Mutating a minibinder against a peroxiredoxin

Target, a peroxiredoxin sequence from unclassified Halobacteriales: MISEGDTIPSVTQPLVGEEIAPVSVRSLSDGPLVLAFFPGAFTSVCTHEMASLDERHDELIPAGGRLVGVSVDAPFALRAFRDELELSFALLSDSTRELVRACELTTDHEAVGVDEIAQRAVVVADSTGTVSYVDVVAPSTEPDYDALLAAVAATN

Starting minibinder, 68 residues: SRYGLGGRPPADATAEEYDAASLVLIQVKRLRRAGVSLPEIARQLYAYFDRNYPDMPELRAAVDDVLR

In silico complex, binder last:
């Protein structure tokens, strides 16, 4: 499992913002990088989590930083999700599971028969791509947003 | 508050309660971006929730919490 002191994996995936384009995840860390991993777009807890992160976006990322949501959904589903919630931050499509596997942040949804979806987690990395904070929670539990705010403030 | 700007829903919240909290956050954001005043946002959200979610009276309180 990804831990403090690890380096963000060198993985290229579609970034869903104003446009959809492939990006290296490592290239996103030109300041503190927050990766918010979530199990799936349009599910109840994920929807509330992304809306809640958007409410806190300016507070979380005061200067030079970036917040990116990550799931294994296809980029077109993530575009619809981002548009529906009017998120101010981008979403990363890890539909190949390359990033979630490299971070060891996978879980299975046996009830619906989907394997290797993202665990609900928040990973903060500094501008060199070194992980400074990890919060992994149960699928039904949202991250500790106050602890996340403190962790980002402490990350350069 | 249960679904206010600073809080996360409790661990025992149902999917319907999560959906309601999300709707308040998203719709308040949309209406504020459209330049709608806070009293008018409340009025529009009450009418929307009364029409579409008549069995969830707690949505009025959730709107009040977000707009506080």
């Amino acid at each position: 499992m990804i831990s403090e002191g690890d380096t963000i994996p060198s993985v290229t995936q579609p970034l869903v913002g104003e446009e959809i384009a492939p990006v290296s995840v490592r290239s996103l860390s030109d300041g503190p990088l927050v990766l918010a991993f979530f199990p799936g777009a349009f599910t109840s807890v994920c929807t509330h989590e992304m809306a809640s992160l958007d409410e806190r976006h300016d507070e979380l990322i005061p200067a030079g930083g970036r917040l990116v949501g990550v799931s294994v959904d296809a980029p077109f589903a993530l575009r619809a999700f981002r548009d529906e919630l009017e998120l101010s931050f981008a979403l990363l499509s890890d539909s190949t599971r390359e990033l979630v596997r490299a971070c060891e942040l996978t879980t299975d949804h046996e009830a619906v028969g989907v394997d290797e979806i993202a665990q609900r987690a928040v990973v903060v990395a500094d501008s060199t791509g070194t992980v400074s904070y990890v919060d992994v929670v149960a699928p039904s539990t949202e991250p500790d947003y106050d602890a996340l705010l403190a962790a980002v403030a402490a990350t350069n | 508050s249960r679904y206010g700007l600073g809080g996360r829903p409790p661990a025992d919240a149902t999917a319907e309660e999560y959906d309601a909290a999300s709707l308040v956050l998203i719709q308040v954001k949309r209406l504020r971006r459209a330049g709608v005043s806070l009293p008018e946002i409340a009025r529009q959200l009450y009418a929307y929730f009364d029409r579409n979610y008549p069995d969830m009276p707690e949505l009025r309180a959730a709107v009040d919490d977000v707009l506080r």

The target site combines helical residues, including S44, H48, A51, D54 and L85, with loop residues such as E86 and E142. The binder meets it with an N-terminal loop and helix 1. All structures and outcomes are computed, and none is confirmed by experiment. Each candidate mutates the current lead, the best binder so far, and is compared with it.

1. Binder S22, in helix 1, hydrogen-bonds to the backbone of target H48. Does S22V help, hurt or make no difference? Prediction: It hurts. The candidate cannot be placed reliably on the target and is dropped. Valine lacks the hydroxyl needed for that bond, and its branched side chain may crowd the site.

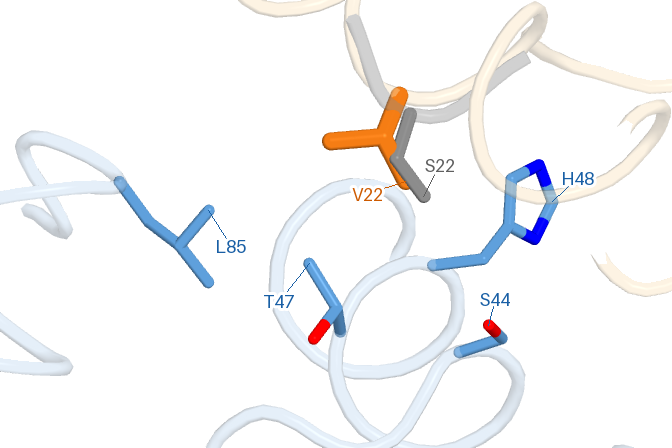
S22V beside target S44, T47, H48 and L85, with the old side chain gray, the new one orange and target residues blue. The close-ups each come from a single predicted structure, whose polar contacts are dashed; the description keeps to bonds found in a majority of the models.

2. Binder P9, in the loop, rests against target H48. How does P9L alter recognition of the target? Prediction: Recognition improves, and this becomes the current lead. L9 keeps the contact and adds a backbone hydrogen bond to target E142, while binder R8 now touches target D144. Unlike proline, leucine has a backbone NH to donate, which may explain the gain.

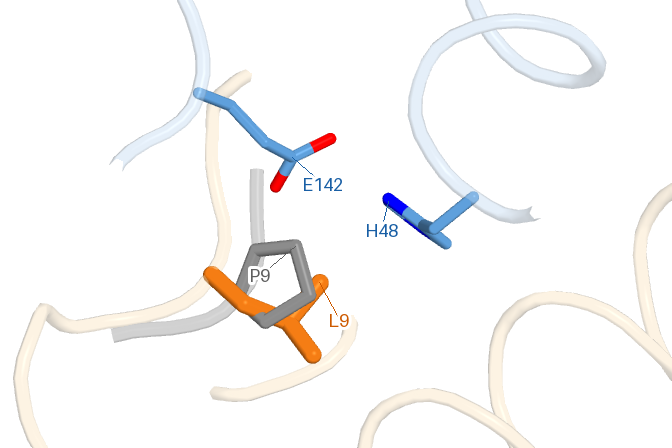
P9L with target H48 and E142.

3. Binder G6, in the loop, only grazes target R56. Does the G6Y candidate bind more tightly or more loosely than the current lead? Prediction: Far more loosely. No dependable complex emerges. The loop may need glycine's backbone freedom here, or lack room for a ring.

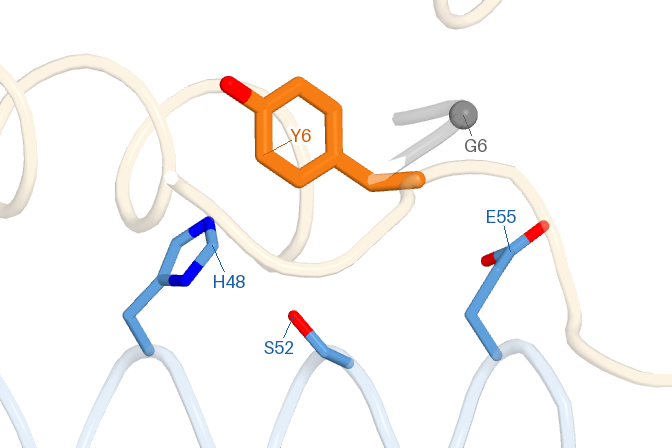
G6Y laid onto the earlier pose, with target H48, S52 and E55.

4. Binder L38, in helix 2, makes no lasting contact with the target. What happens to affinity with L38D? Prediction: Affinity rises, and L38D joins P9L in the current lead. The aspartate makes no lasting contact either, so the contacts leave this gain unexplained.

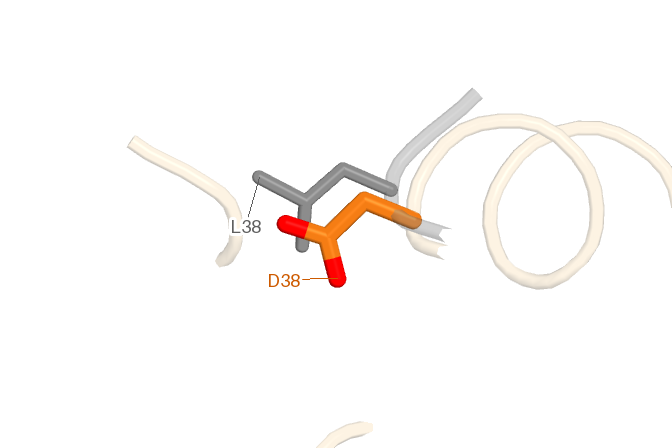
L38D, with no target residue near enough to draw.

5. Binder R8, in the loop, hydrogen-bonds to the backbone of target E142 and lies against E142, P143 and D144. Would R8M make a poorer binder? Prediction: Yes, a much poorer one. M8 touches only target E142, and binder L9 loses its backbone bond to that residue. Methionine is long but lacks arginine's charged, hydrogen-bonding tip, which probably helps anchor the loop on this acidic stretch.

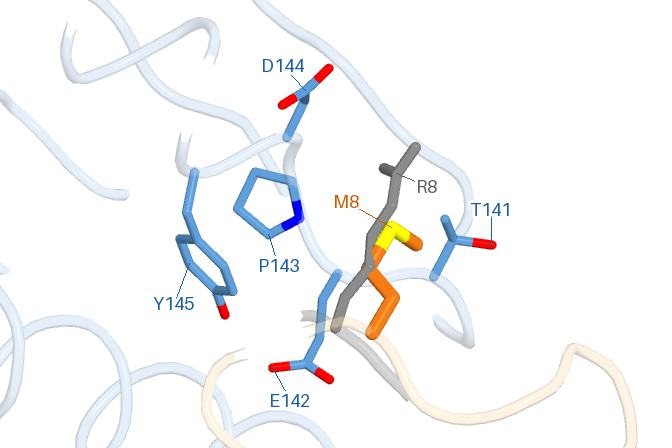
R8M with target T141 through Y145.

6. Binder K29, in helix 1, forms a salt bridge with target D54, hydrogen-bonds to the backbone of L85 and E86, and leans on E86. Does K29R strengthen or weaken binding? Prediction: It weakens binding greatly, leaving the binder's placement uncertain. The charge is preserved, so arginine's broader tip may simply not fit where lysine's compact amine does.

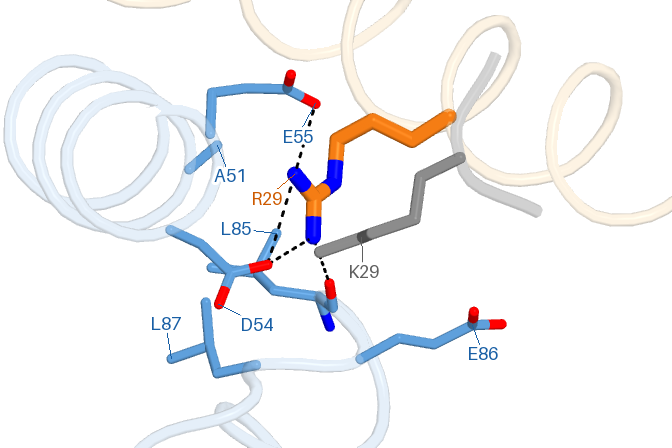
K29R with target A51, D54, E55, L85, E86 and L87.

7. Binder S22 in helix 1 now sits against target H48 as well as bonding to its backbone. Is S22L helpful, harmful or neutral? Prediction: Very harmful, with no trustworthy bound arrangement. Leucine, like valine, adds bulk and removes the hydroxyl, suggesting that this spot suits a small polar side chain.

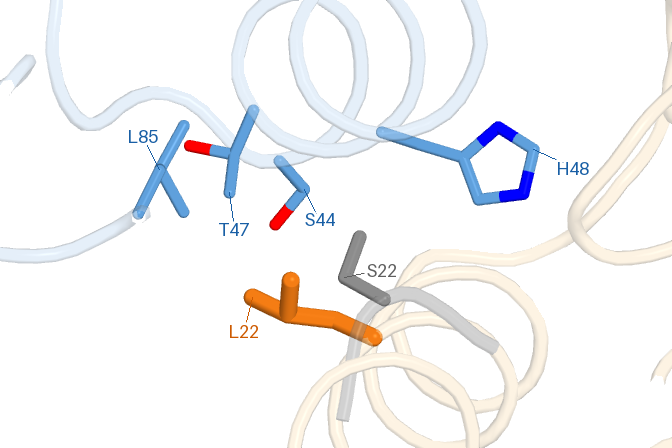
S22L with target S44, T47, H48 and L85.

8. Binder L5, in the loop, lies against target E55. How does L5P affect recognition? Prediction: Recognition is about unchanged, and the mutation is not kept. P5 has no consistent target contact, but the binder backbone gains hydrogen bonds, from G6 to the backbone of target Y145 and D146 and from G7 to target R56. Gains and losses may cancel.

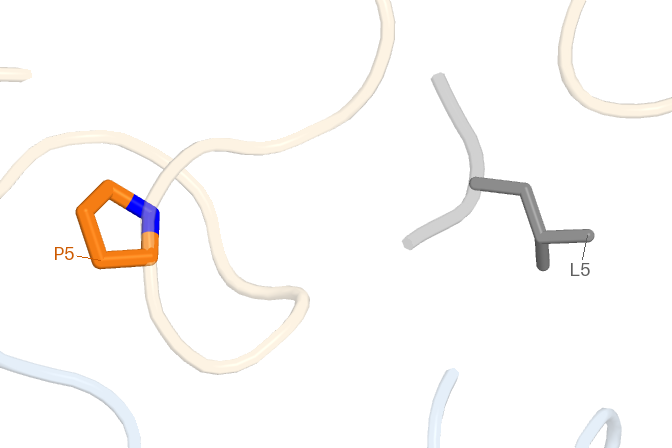
L5P, with the old binder laid onto the new pose and no target residue near enough to draw.

9. Binder R51, in helix 2, has no regular partner on the target. What does R51E do to affinity? Prediction: Affinity holds about steady, and the current lead stays. E51 finds no partner either, which probably explains why reversing the charge matters so little.

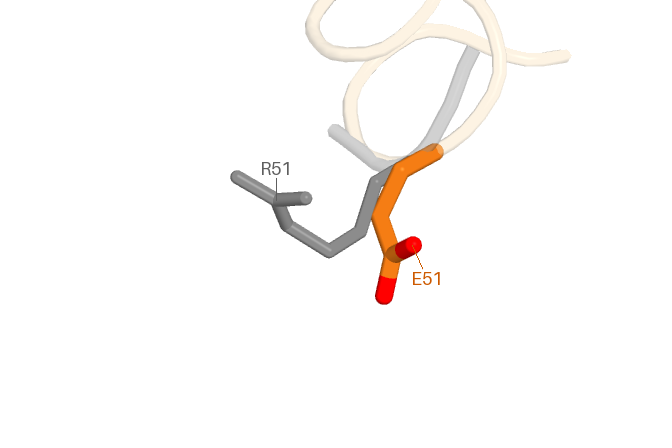
R51E, with no target residue near enough to draw.

10. Binder L5 in the loop still touches target E55. Suppose L5E were present: would the binder be poorer? Prediction: No, better, and L5E is carried forward. E5 has no stable target contact, but binder Y3 now meets target H48, and binder G6 bonds backbone to backbone with target Y145 and D146. Binder R33 loses its hydrogen bond to the backbone of target E86. The benefit may come from the loop resettling, although L5P makes the same G6 bonds without improving, so those alone do not explain it.

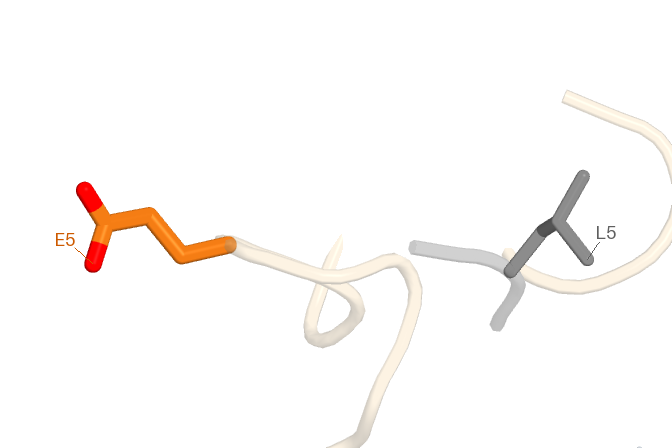
L5E, with the old binder laid onto the new pose and no target residue near enough to draw.

11. Binder I26, in helix 1, nestles against target L85. Is binding stronger or weaker with I26T? Prediction: Weaker. T26 hardly reaches that leucine. The smaller, more polar threonine probably gives up useful hydrophobic contact.

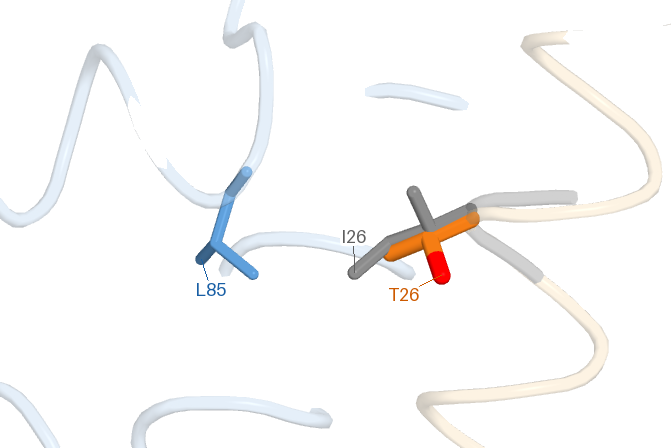
I26T with target L85.

12. Binder A21, in helix 1, just brushes target H48. Does A21Y help, hurt or do neither? Prediction: It helps, and the current lead takes it on. Despite its large ring, Y21 also makes only glancing contact with that histidine, so the contacts offer no clear reason.

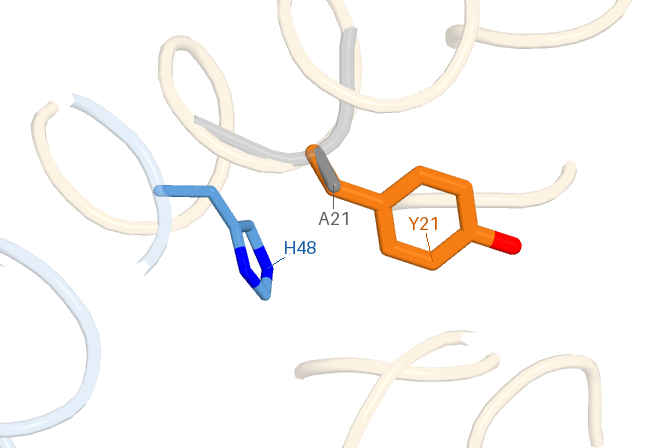
A21Y with target H48.

13. Binder G6 in the loop now pairs its backbone with that of target Y145 and D146. How does G6L change recognition? Prediction: Recognition worsens sharply, and no convincing complex is found. As with tyrosine, an added side chain probably blocks close approach or disfavors the loop's shape.

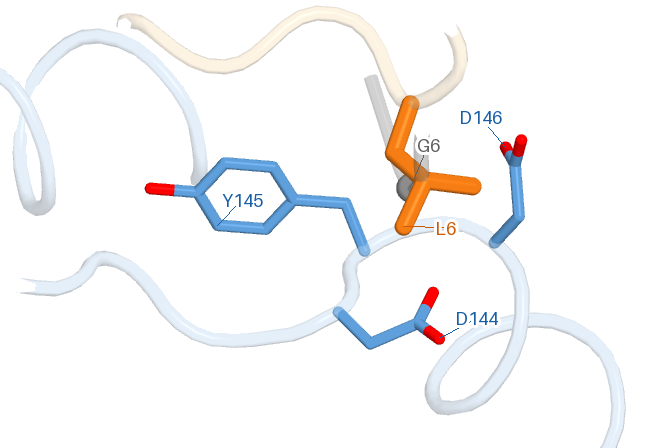
G6L with target D144, Y145 and D146.

14. Binder Y3, in the loop, rests on target H48 and hydrogen-bonds to it. Does the Y3F candidate hold the target more tightly or more loosely? Prediction: More loosely. F3 scarcely meets the histidine. Only the hydroxyl is removed, so its hydrogen bond probably also keeps the ring in place.

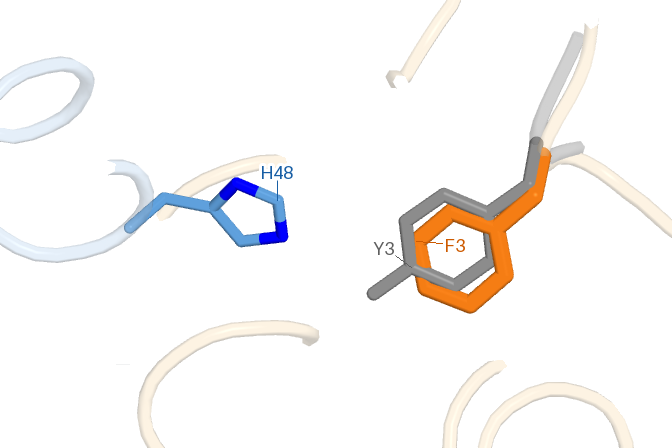
Y3F with target H48.

15. Binder R8 in the loop now lies along target E142 through Y145, still bonding to the E142 backbone. What happens to affinity with R8V? Prediction: Affinity falls steeply. V8 touches target E142 and Y145 but loses the bond. Binder G7 also loses its backbone bond to target R56, while binder Y18 gains a hydrogen bond to the backbone of target S140. Valine seems too short and nonpolar to replace arginine.

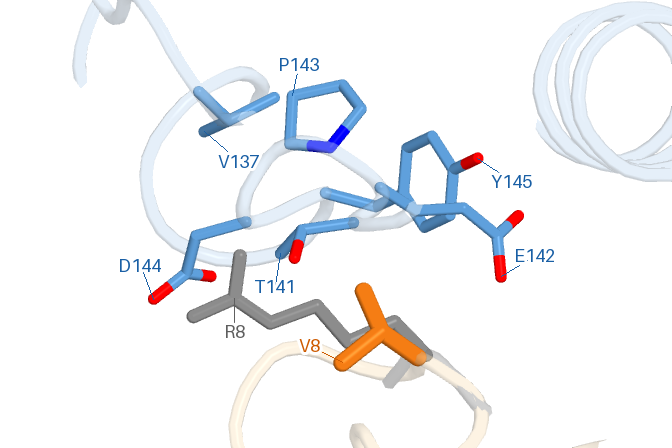
R8V with target V137 and T141 through Y145.

16. Binder R8 retains those contacts with target E142 through Y145 in the current lead. Would R8N give a poorer binder? Prediction: Yes, far poorer. N8 hydrogen-bonds to the backbone of target P143 and otherwise touches only Y145. Taken with methionine and valine, this suggests the position needs reach and a charged, hydrogen-bonding tip together.

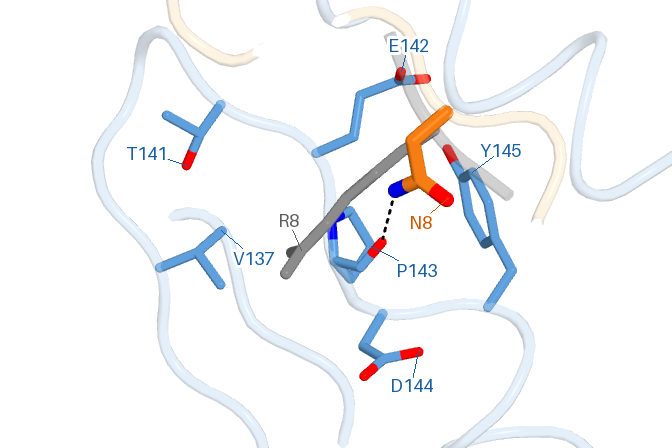
R8N with target V137 and T141 through Y145.

17. Binder L25, in helix 1, sits against target A51. Does L25N strengthen or weaken binding? Prediction: It weakens binding severely, and the candidate has no reliable position on the target. A polar amide is probably a poor substitute for leucine against alanine's methyl group.

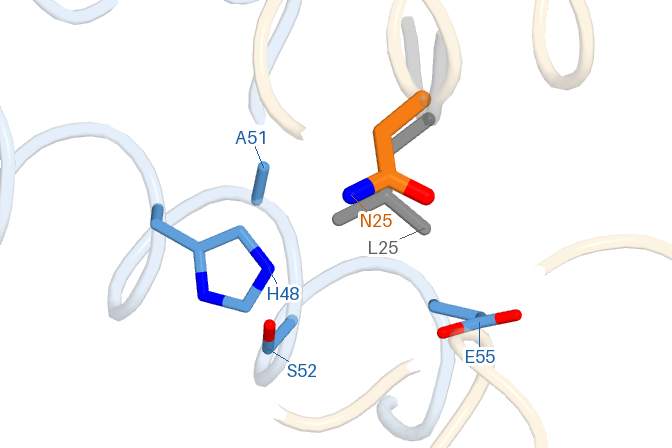
L25N laid onto the earlier pose, with target H48, A51, S52 and E55.

The best design is L5E/P9L/A21Y/L38D, predicted to be far better than the start, with a confidently modelled interface: SRYGEGGRLPADATAEEYDAYSLVLIQVKRLRRAGVSDPEIARQLYAYFDRNYPDMPELRAAVDDVLR

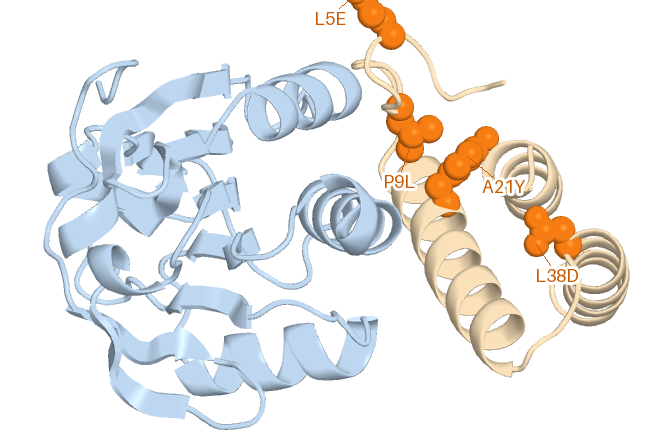
The final complex, with the target pale blue, the binder pale orange and side chains that differ from the start as orange spheres.

In the binder's loop, the predictions favor tyrosine at 3 to hydrogen-bond with target H48, glycine at 6 to approach the backbone of target Y145 and D146, and arginine at 8 to span target E142 through Y145. Leucine is preferred to proline at 9, where the backbone bonds to target E142. Binder E5, along with Y21 and D38 in the helices, is also favored, though none makes substantial target contact.

Along helix 1, the predictions favor a small hydroxyl side chain at 22, hydrophobic ones at 25 and 26 against target A51 and L85, and lysine at 29 between target D54 and the backbone of L85 and E86. Binder Y18 and D19 near target S44, and binder R30 and R33 in salt bridges with target E86, also carry the modelled interface but are untested by mutation. The changes to avoid, on these predictions, are bulk at binder positions 6 and 22, smaller polar residues at 25 and 26, loss of the hydroxyl at 3, and replacement of R8 or K29, even when the charge at 29 is preserved.